# A nanobody against a Desmospora activa SUKH protein, substitution by substitution

The starting design is a 113-residue nanobody that sets all three CDRs and part of its framework against the strands and loops of a SUKH superfamily protein from Desmospora activa.

Target sequence: MQWENGEKLDDHLIREMERYFGFRLPLDFVNVVKQYDGGRPVQYFFDYDRRKRVMFGELLSFNPNKKFNAVSAYGSLYEDEDIELPKELVPFALDPAGNLYCFDYSQDNIRPSVVFVDHEGSEDVDYICDTFTDLVNKLYLDR

Starting nanobody: QVQLVESGGGLVQPGRSLRLSCAASGYSLSDAFVAWYRQAPGKQRELVASIYTTGSTYYADSVKGRFTISRDNGKNTVYLQMNSLKPEDTAVYYCNVNLKGYWGQGTQVTVSS

The predicted pose of the binder on its target:
Amino acid sequence: MQWENGEKLDDHLIREMERYFGFRLPLDFVNVVKQYDGGRPVQYFFDYDRRKRVMFGELLSFNPNKKFNAVSAYGSLYEDEDIELPKELVPFALDPAGNLYCFDYSQDNIRPSVVFVDHEGSEDVDYICDTFTDLVNKLYLDR
Amino acid sequence: QVQLVESGGGLVQPGRSLRLSCAASGYSLSDAFVAWYRQAPGKQRELVASIYTTGSTYYADSVKGRFTISRDNGKNTVYLQMNSLKPEDTAVYYCNVNLKGYWGQGTQVTVSS
């Protein structure tokens, strides 16, 4: 996959984010973020389950020094104290509406799945696939 | 304290243009994710356009080629330029910043003969 935009990110800043969330990020994801933090894939449509032409958008930044990053997006998931989402979600990307793609550690705190969370107050967590690489392999160009 | 003010709406004839503004105070829009939504009576709120922190943009198919989202960091404002307006563009328009749960009063756009 070719990535555009984004910045190189040092390992120690990625480890700081892992300490904040309490989970290790998947190696395939870390390898992309080290080169393309906050970047976007050149192919960004995919299908899953019954949905077609779903948009990826962009990676969230994993730089703790950015004002808007994965930590602030995590905070937005729980801004309403009545929302009952698993606490084991680590947001890593957003779509054009600001909905979140997350690593879901709730079933396995070492090997997370990839899920989708609607930011408009829905408590739905939609399973997408097993790994970040699986998601990237689903991406295609708009025709 | 963060305040967002949408403005620039009005009553216009089909084919005309309007420019909406989302102005912030107490918060910088220069590195923000900003999305414009609209809601017509009896319909759900729908995404119209977004501008990412990187400056990349997204447009809904219904407005692609007619609407342009932009950011002026000097004025701490995000704009939605709406050209070739149609009756189906009639709605209240809202901006949302950095996934905040805040929805302002919006600005009414009415496209009518």
């Amino acid at each position: 996959m070719q990535w555009e935009n984004g910045e190189k990110l040092d390992d120690h800043l990625i480890r700081e984010m892992e300490r904040y969330f309490g989970f290790r990020l998947p190696l395939d994801f870390v390898n992309v973020v080290k080169q393309y933090d906050g970047g976007r894939p050149v192919q960004y449509f995919f299908d899953y389950d019954r949905r077609k032409r779903v948009m990826f958008g962009e990676l969230l930044s994993f730089n703790p020094n950015k004002k808007f990053n994965a930590v602030s997006a995590y905070g937005s998931l729980y801004e309403d104290e009545d929302i009952e989402l698993p606490k084991e979600l680590v947001p890593f990307a957003l779509d054009p509406a600001g909905n979140l793609y997350c690593f879901d550690y709730s079933q396995d705190n070492i090997r997370p799945s990839v899920v989708f969370v609607d930011h408009e107050g829905s408590e739905d967590v939609d399973y997408i696939c097993d790994t970040f690489t699986d998601l990237v392999n689903k991406l295609y160009l708009d025709r | 304290q963060v305040q967002l003010v949408e403005s620039g709406g009005g009553l216009v004839q089909p084919g005309r243009s309007l420019r909406l503004s989302c102005a912030a105070s107490g918060y910088s829009l220069s590195d923000a994710f900003v999305a414009w939504y609209r809601q017509a009576p009896g319909k759900q709120r729908e995404l119209v356009a977004s501008i990412y922190t990187t400056g990349s943009t997204y447009y809904a198919d219904s407005v692609k080629g007619r609407f342009t989202i932009s950011r002026d960091n000097g004025k701490n404002t995000v704009y939605l330029q709406m050209n070739s307006l149609k009756p189906e563009d009639t709605a209240v328009y809202y901006c949302n910043v950095n996934l905040k749960g805040y929805w302002g009063q919006g600005t009414q756009v009415t496209v009518s003969s």

Numbering runs sequentially along each chain, with no antibody scheme. Binder F33 lies on the target's L94, P96, A97 and G98, a largely nonpolar patch whose backbone takes hydrogen bonds from binder Y37 and S50. Nearby, CDR2 gathers around target E58, while CDR3 leans on target F68.

Every structure and binding outcome here is computed, not measured. Each candidate is made from, and compared with, the best design so far, called the reference.

## Y to F at position 52

Y52 in CDR2 rests on target G57, E58, L94 and P96 and hydrogen-bonds to the backbone of D95. With this substitution, the predicted association seems to improve, and the candidate becomes the reference.

F52 keeps the packing without the hydrogen bond, and the backbone of binder L99 gains a bond to target S76. The ring probably does the useful work, and the hydroxyl's bond may not repay the cost of shedding its water.

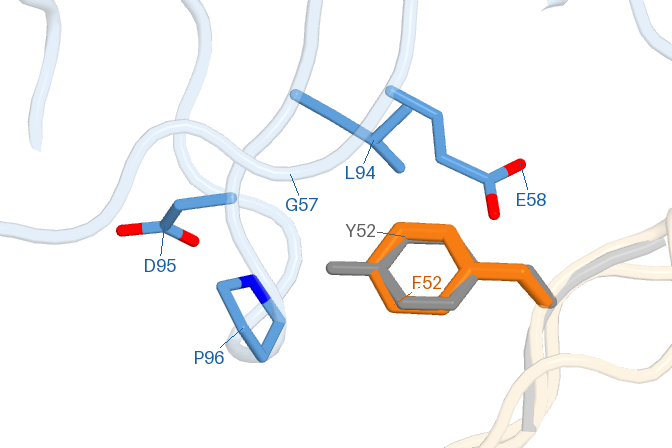
Y to F at position 52, with the old side chain gray, the new one orange, and target G57, E58, L94, D95 and P96 blue. The close-ups each come from a single predicted structure, whose polar contacts are dashed; a bond that most other predictions lack is treated as absent in the text.

## T to F at position 54

T54 in CDR2 touches target N5 and hydrogen-bonds to E58. In silico, the candidate's affinity is on par with the reference, which stays in place.

F54 lies against target N5 and G6. The added packing plausibly just offsets the lost hydrogen bond.

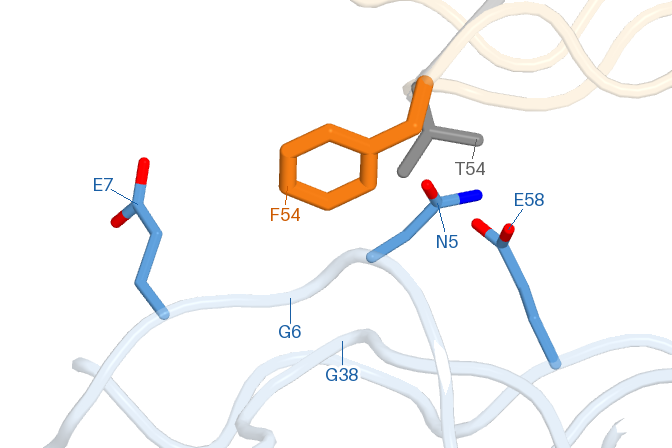
T to F at position 54, beside target N5, G6 and E58.

## F to W at position 33, S to T at position 50

F33 in CDR1 contacts target F68, L94, P96 and G98, and S50 in CDR2 bonds to the backbone of P96. The pair is predicted to underperform the reference by a wide margin and is dropped.

No reliable binding arrangement emerges. Both substitutions add bulk near target P96, so crowding is a reasonable guess, though neither is tested alone.

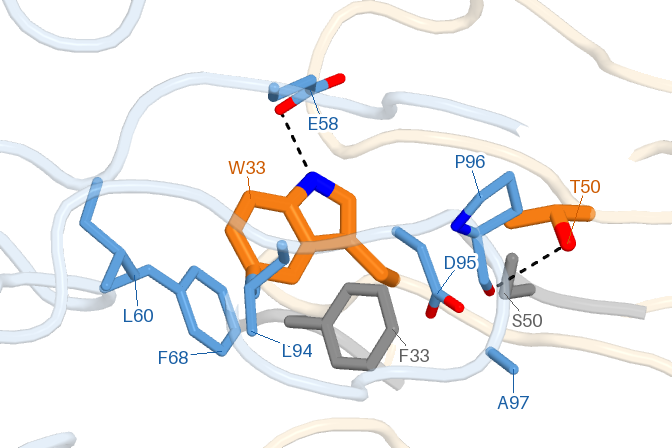
F to W at position 33 and S to T at position 50, near target F68, L94 and P96.

## S to R at position 56, G to N at position 101

S56 in CDR2 hydrogen-bonds to target E58, while G101 in CDR3 only grazes target E79. If you make both substitutions, predicted binding goes up, and both are carried forward.

R56 stretches along target R40, Y44 and M55 and bonds to the backbone of P41 and G57. N101 settles against target E79. The wider contact apparently outweighs placing two arginines close together, but the credit cannot be divided.

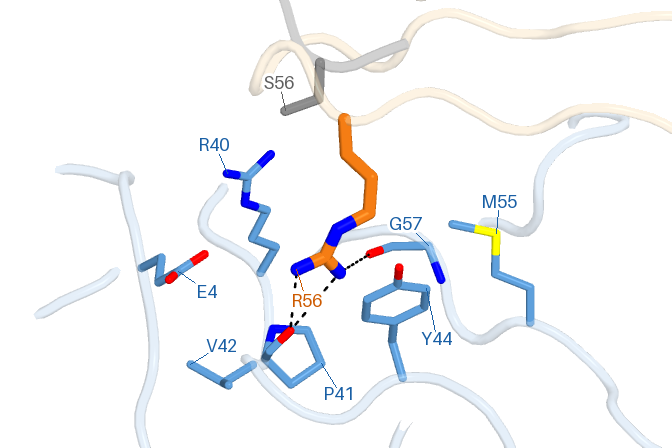
S to R at position 56, among target R40, P41, Y44, M55 and G57.

## T to F at position 54, R to G at position 56, N to P at position 98

T54 now touches target N5, G39 and R40 and bonds to E58. R56 spans target R40, Y44 and M55, and N98 in CDR3 meets target F68. Here the three substitutions raise modelled binding, giving a new reference.

The nanobody shifts. F54 nestles among target G6, E7, D37, G38, E58 and S61, keeping its backbone bond to E58, and P98 meets target A97. G56 makes little contact, but the backbone of neighbouring T57 gains a bond to target R40. Phenylalanine at 54 made no difference alone, so any benefit probably depends on context; losing the long arginine may let CDR2 reseat.

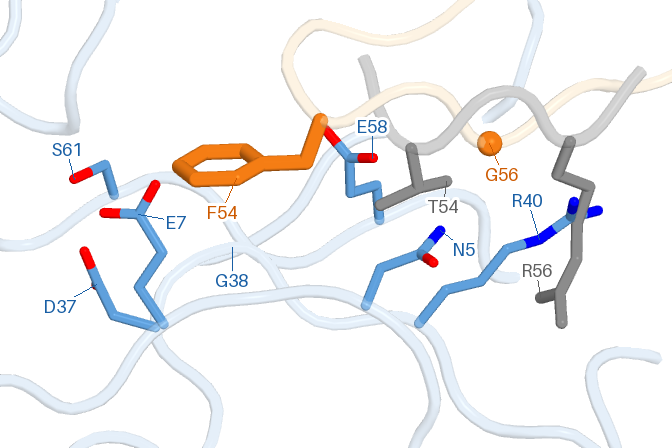
T to F at position 54 and R to G at position 56, near target E7, G38, R40 and E58.

## Y to H at position 27, S to A at position 50, G to R at position 56

Y27 in CDR1 leans on target F68, S50 bonds to the target's P96 backbone, and G56 brushes target N5, R40 and E58. Against the reference, this set sharply lowers predicted affinity and is discarded.

The complex is too uncertain to read contacts from. Alanine cannot make the serine's hydrogen bond, and arginine, acceptable at 56 earlier, may no longer fit the shifted pose.

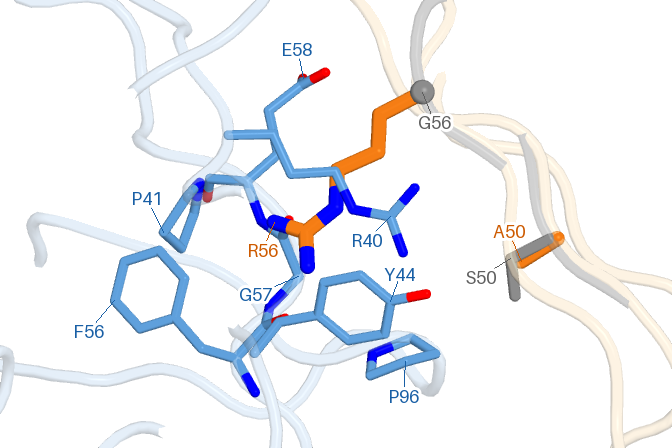
G to R at position 56 and S to A at position 50, overlaid on the reference pose near target R40, E58 and P96.

## S to Y at position 30, D to F at position 31, F to N at position 54

S30 and D31 in CDR1 only skim target F68, whereas F54 fills the site around target G38 and E58. With these substitutions, the computed association deteriorates severely, and the reference stands.

No dependable placement is found. Losing the ring at 54 is a likely cost, though two new aromatics could also disturb CDR1.

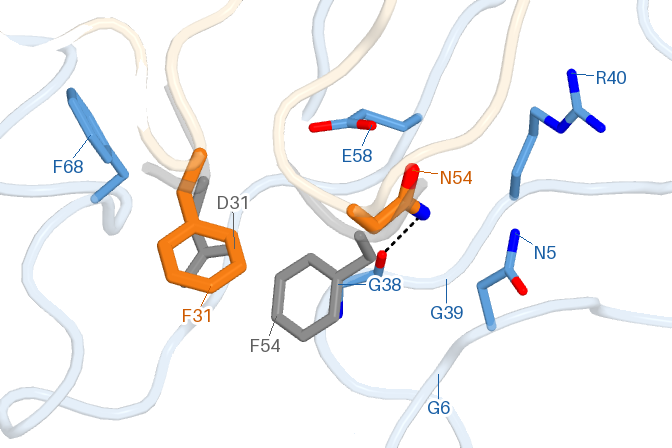
F to N at position 54 and D to F at position 31, with target G38, E58 and F68.

## A to M at position 32, T to M at position 53, K to P at position 100

A32 in CDR1 touches target F68, T53 in CDR2 bonds through its backbone to target E58, and K100 in CDR3 hardly reaches target E79. Computed affinity improves over the reference, and this candidate takes its place.

M53 keeps the backbone bond and reaches target L60, F68 and L94, a hydrophobic cluster well suited to a flexible, nonpolar side chain. M32 stays on target F68, and P100 contacts little but may stiffen CDR3. Binder P98 gains target G98 and H119, while F52 and L99 let go of target L94. Filling the cluster is an appealing explanation, although M53 is not isolated.

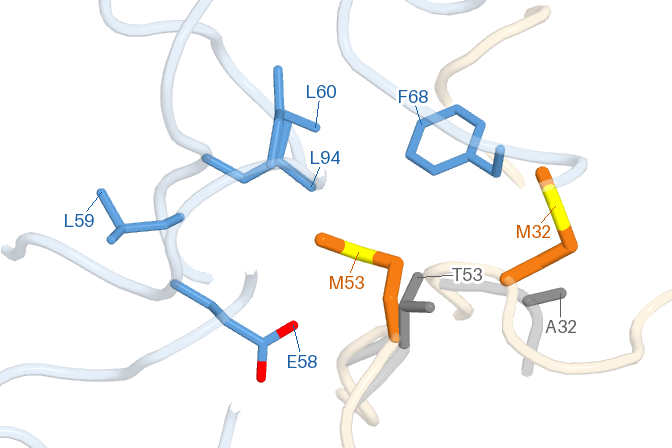
T to M at position 53 and A to M at position 32, beside target L60, F68 and L94.

## F to N at position 52, N to Q at position 96, N to E at position 101

F52 covers target G57, E58, D95 and P96. In CDR3, N96 grazes target H119 and N101 now hydrogen-bonds to target E120. The set falls far short of the reference in predicted binding and is not kept.

The pose is unresolved. Removing a central ring and putting a carboxylate near target E120 could each be costly.

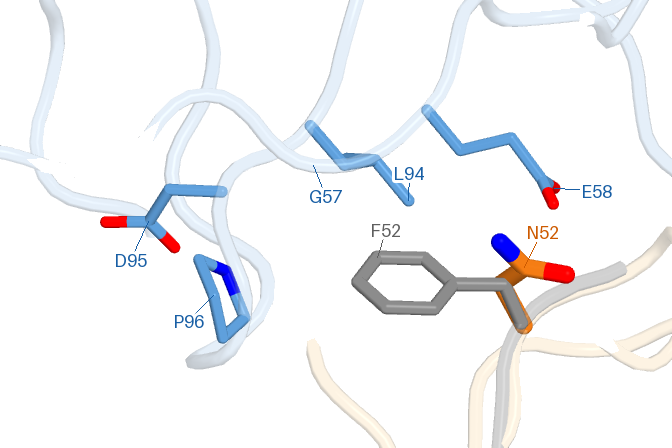
F to N at position 52, overlaid on the reference pose with target G57, E58, D95 and P96.

## D to R at position 31

D31 sits at the rim, just brushing target F68. Make this substitution and expected binding goes down steeply, so aspartate stays.

R31 lands near target K66, and binder F54 loses its contact with that lysine. Repulsion between positive charges is the likely cause. A new salt bridge from binder R45 to target E120 does not compensate.

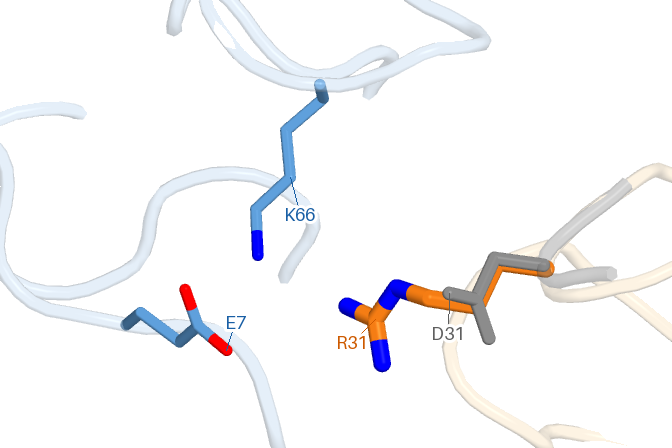
D to R at position 31, near target E7 and K66.

## F to Y at position 33, T to S at position 57

F33 lies on target L94, P96, A97 and G98, and the backbone of T57 bonds to target R40. Here the pair greatly lowers predicted binding and is set aside.

Y33 keeps the packing and adds hydrogen bonds to the backbone of target D95, P96 and A97, while S57 retains its bond. These contacts do not explain the loss. Burying a hydroxyl, or giving up threonine's branching, may carry a hidden cost.

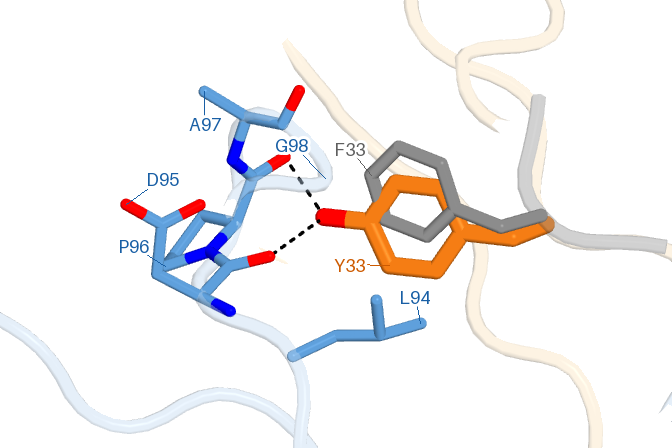
F to Y at position 33, against target L94 through G98.

## M to E at position 53, P to Y at position 98

M53 sits against target L60, F68 and L94, and P98 against target G98 and H119. Relative to the reference, the substitutions cut modelled affinity heavily, and neither is retained.

E53 forms a salt bridge with target K66, but approaches the like-charged E7 and gives up the hydrophobic cluster and the backbone bond to E58. Y98 adds contacts with target F68 and L94. The losses at 53 may dominate, though removing proline could also loosen CDR3.

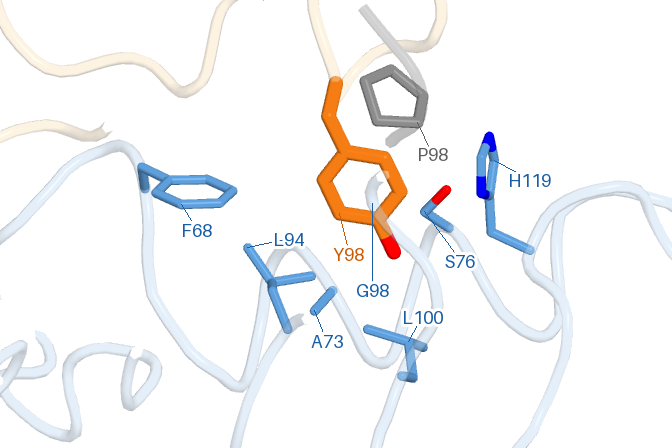
P to Y at position 98, among target F68, L94, G98 and H119.

## F to W at position 33, F to N at position 52, P to H at position 100

F33 and F52 both press on the patch around target P96, while P100 lightly touches target S76 and E79. With this set, predicted association weakens drastically, leaving the reference unchanged.

No trustworthy pose results. Enlarging one central ring and removing the other probably spoils their joint fit.

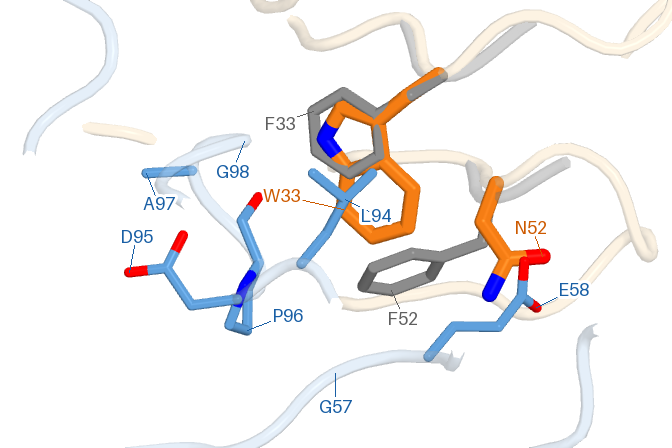
F to W at position 33 and F to N at position 52, overlaid on the reference pose near target E58, L94 and P96.

## F to L at position 54

F54 contacts target G6, E7, G38, E58, S61 and K66, with a backbone bond to E58. In silico, affinity declines relative to the reference, so phenylalanine remains.

L54 reaches only target G38, and neighbouring M53 loses its bond to target E58 and its contact with L60. Hydrophobicity alone seems insufficient: the broad, flat ring likely spans this site and steadies the loop.

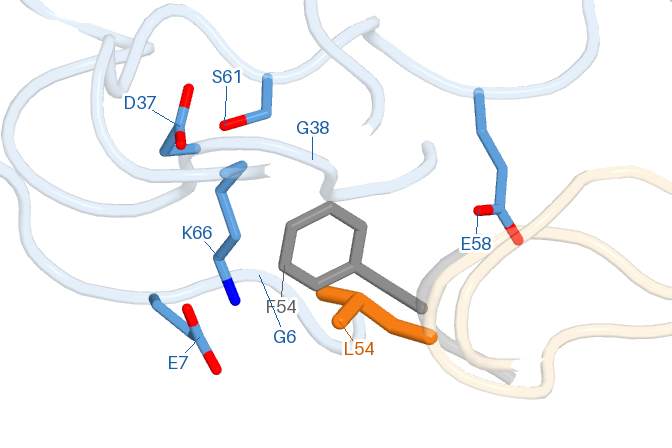
F to L at position 54, among target G6, E7, G38, E58, S61 and K66.

## F to W at position 33, F to Y at position 54, N to D at position 96

F33 covers the target's P96 patch, F54 occupies the site by target G38 and E58, and N96 skims target H119. This candidate trails the reference badly in computed binding and is dropped.

Its placement is uncertain. Every candidate with W33 behaves this way, which suggests a size limit there, but each carries other substitutions too.

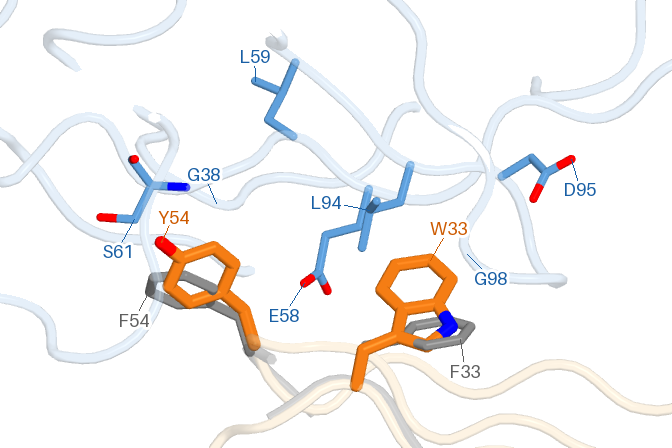
F to Y at position 54 and F to W at position 33, overlaid on the reference pose with target G38, E58, L94 and G98.

## S to T at position 28, G to Q at position 56, T to Q at position 57

S28 in CDR1 grazes target K67, G56 brushes target N5, R40 and E58, and the T57 backbone bonds to R40. If you make these substitutions, predicted binding drops a long way, so none is adopted.

T28 remains marginal, Q56 bonds to target R40, and Q57 has no lasting contact. Binder M53 and F54 both lose their backbone bonds to target E58, suggesting that the larger residues displace CDR2.

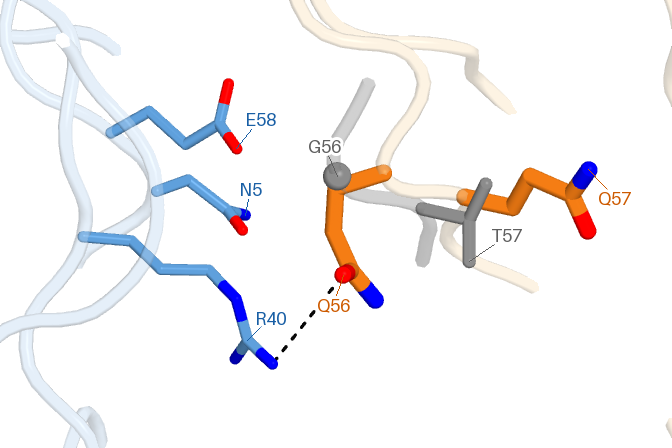
G to Q at position 56 and T to Q at position 57, near target N5, R40 and E58.

## F to D at position 33

F33 rests on target L94, P96, A97 and G98. Here aspartate lowers predicted binding severely, and the reference holds.

No convincing complex forms in the prediction. This lone substitution points directly at position 33, where a short, charged side chain presumably loses the packing and is expensive to bury.

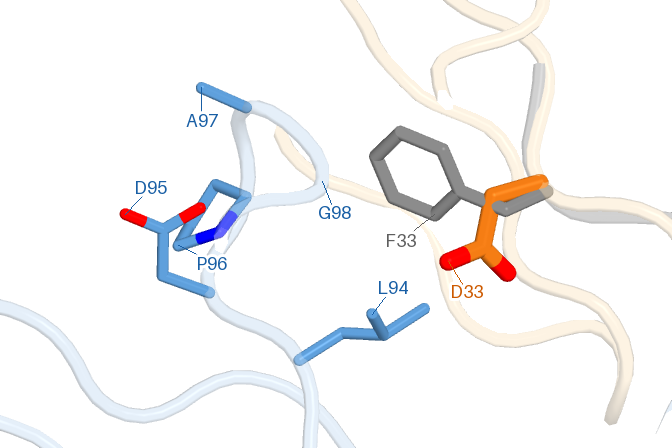
F to D at position 33, overlaid on the reference pose against target L94 through G98.

## The final design and what the target favors

The best design overall is the candidate that introduces M32, M53 and P100, on top of F52, F54, G56, P98 and N101. It is predicted to bind far better than the start, with a confidently modelled interface.

Final nanobody: QVQLVESGGGLVQPGRSLRLSCAASGYSLSDMFVAWYRQAPGKQRELVASIFMFGGTYYADSVKGRFTISRDNGKNTVYLQMNSLKPEDTAVYYCNVPLPNYWGQGTQVTVSS

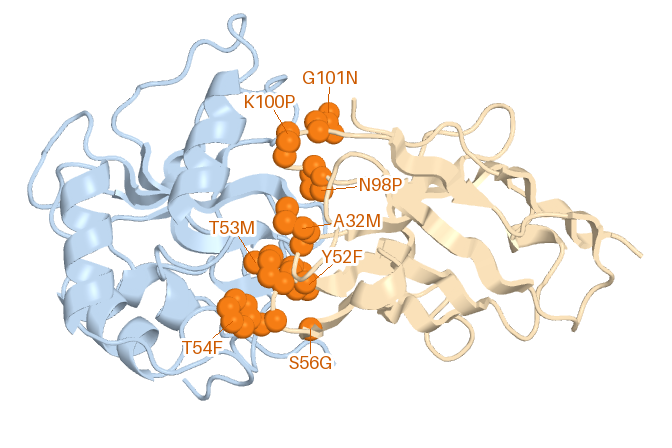
The whole final complex, target pale blue and binder pale orange, with side chains that differ from the start as orange spheres.

The predictions favor a nonpolar core, with binder F33 and F52 on the patch around target P96 and F54 beside target G38 and E58. Phenylalanine does better than aspartate at 33, tyrosine at 52 and leucine at 54. On the evidence of combined substitutions, they also favor a flexible hydrophobe at 53 for target L60, F68 and L94, with binder M32 and L99 also covering F68.

Polar contacts secure that core in the model. The backbone of binder 53 and 54 bonds to target E58, and that of 57 to target R40, an arrangement that glycine at 56 seems to suit. Binder S50 bonds to the target's P96 backbone, N101 bonds to target E120, and framework D61 pairs with target R53.

The predictions disfavor a negative charge at 33 and a positive one at 31, near target K66. Less certainly, they argue against tryptophan or tyrosine at 33, polar replacements at 52 to 54, and bulk at 56 and 57 in the final pose. A new hydrogen bond or salt bridge is no assurance of better predicted binding, so keep the ring packing and the CDR2 backbone bonds first.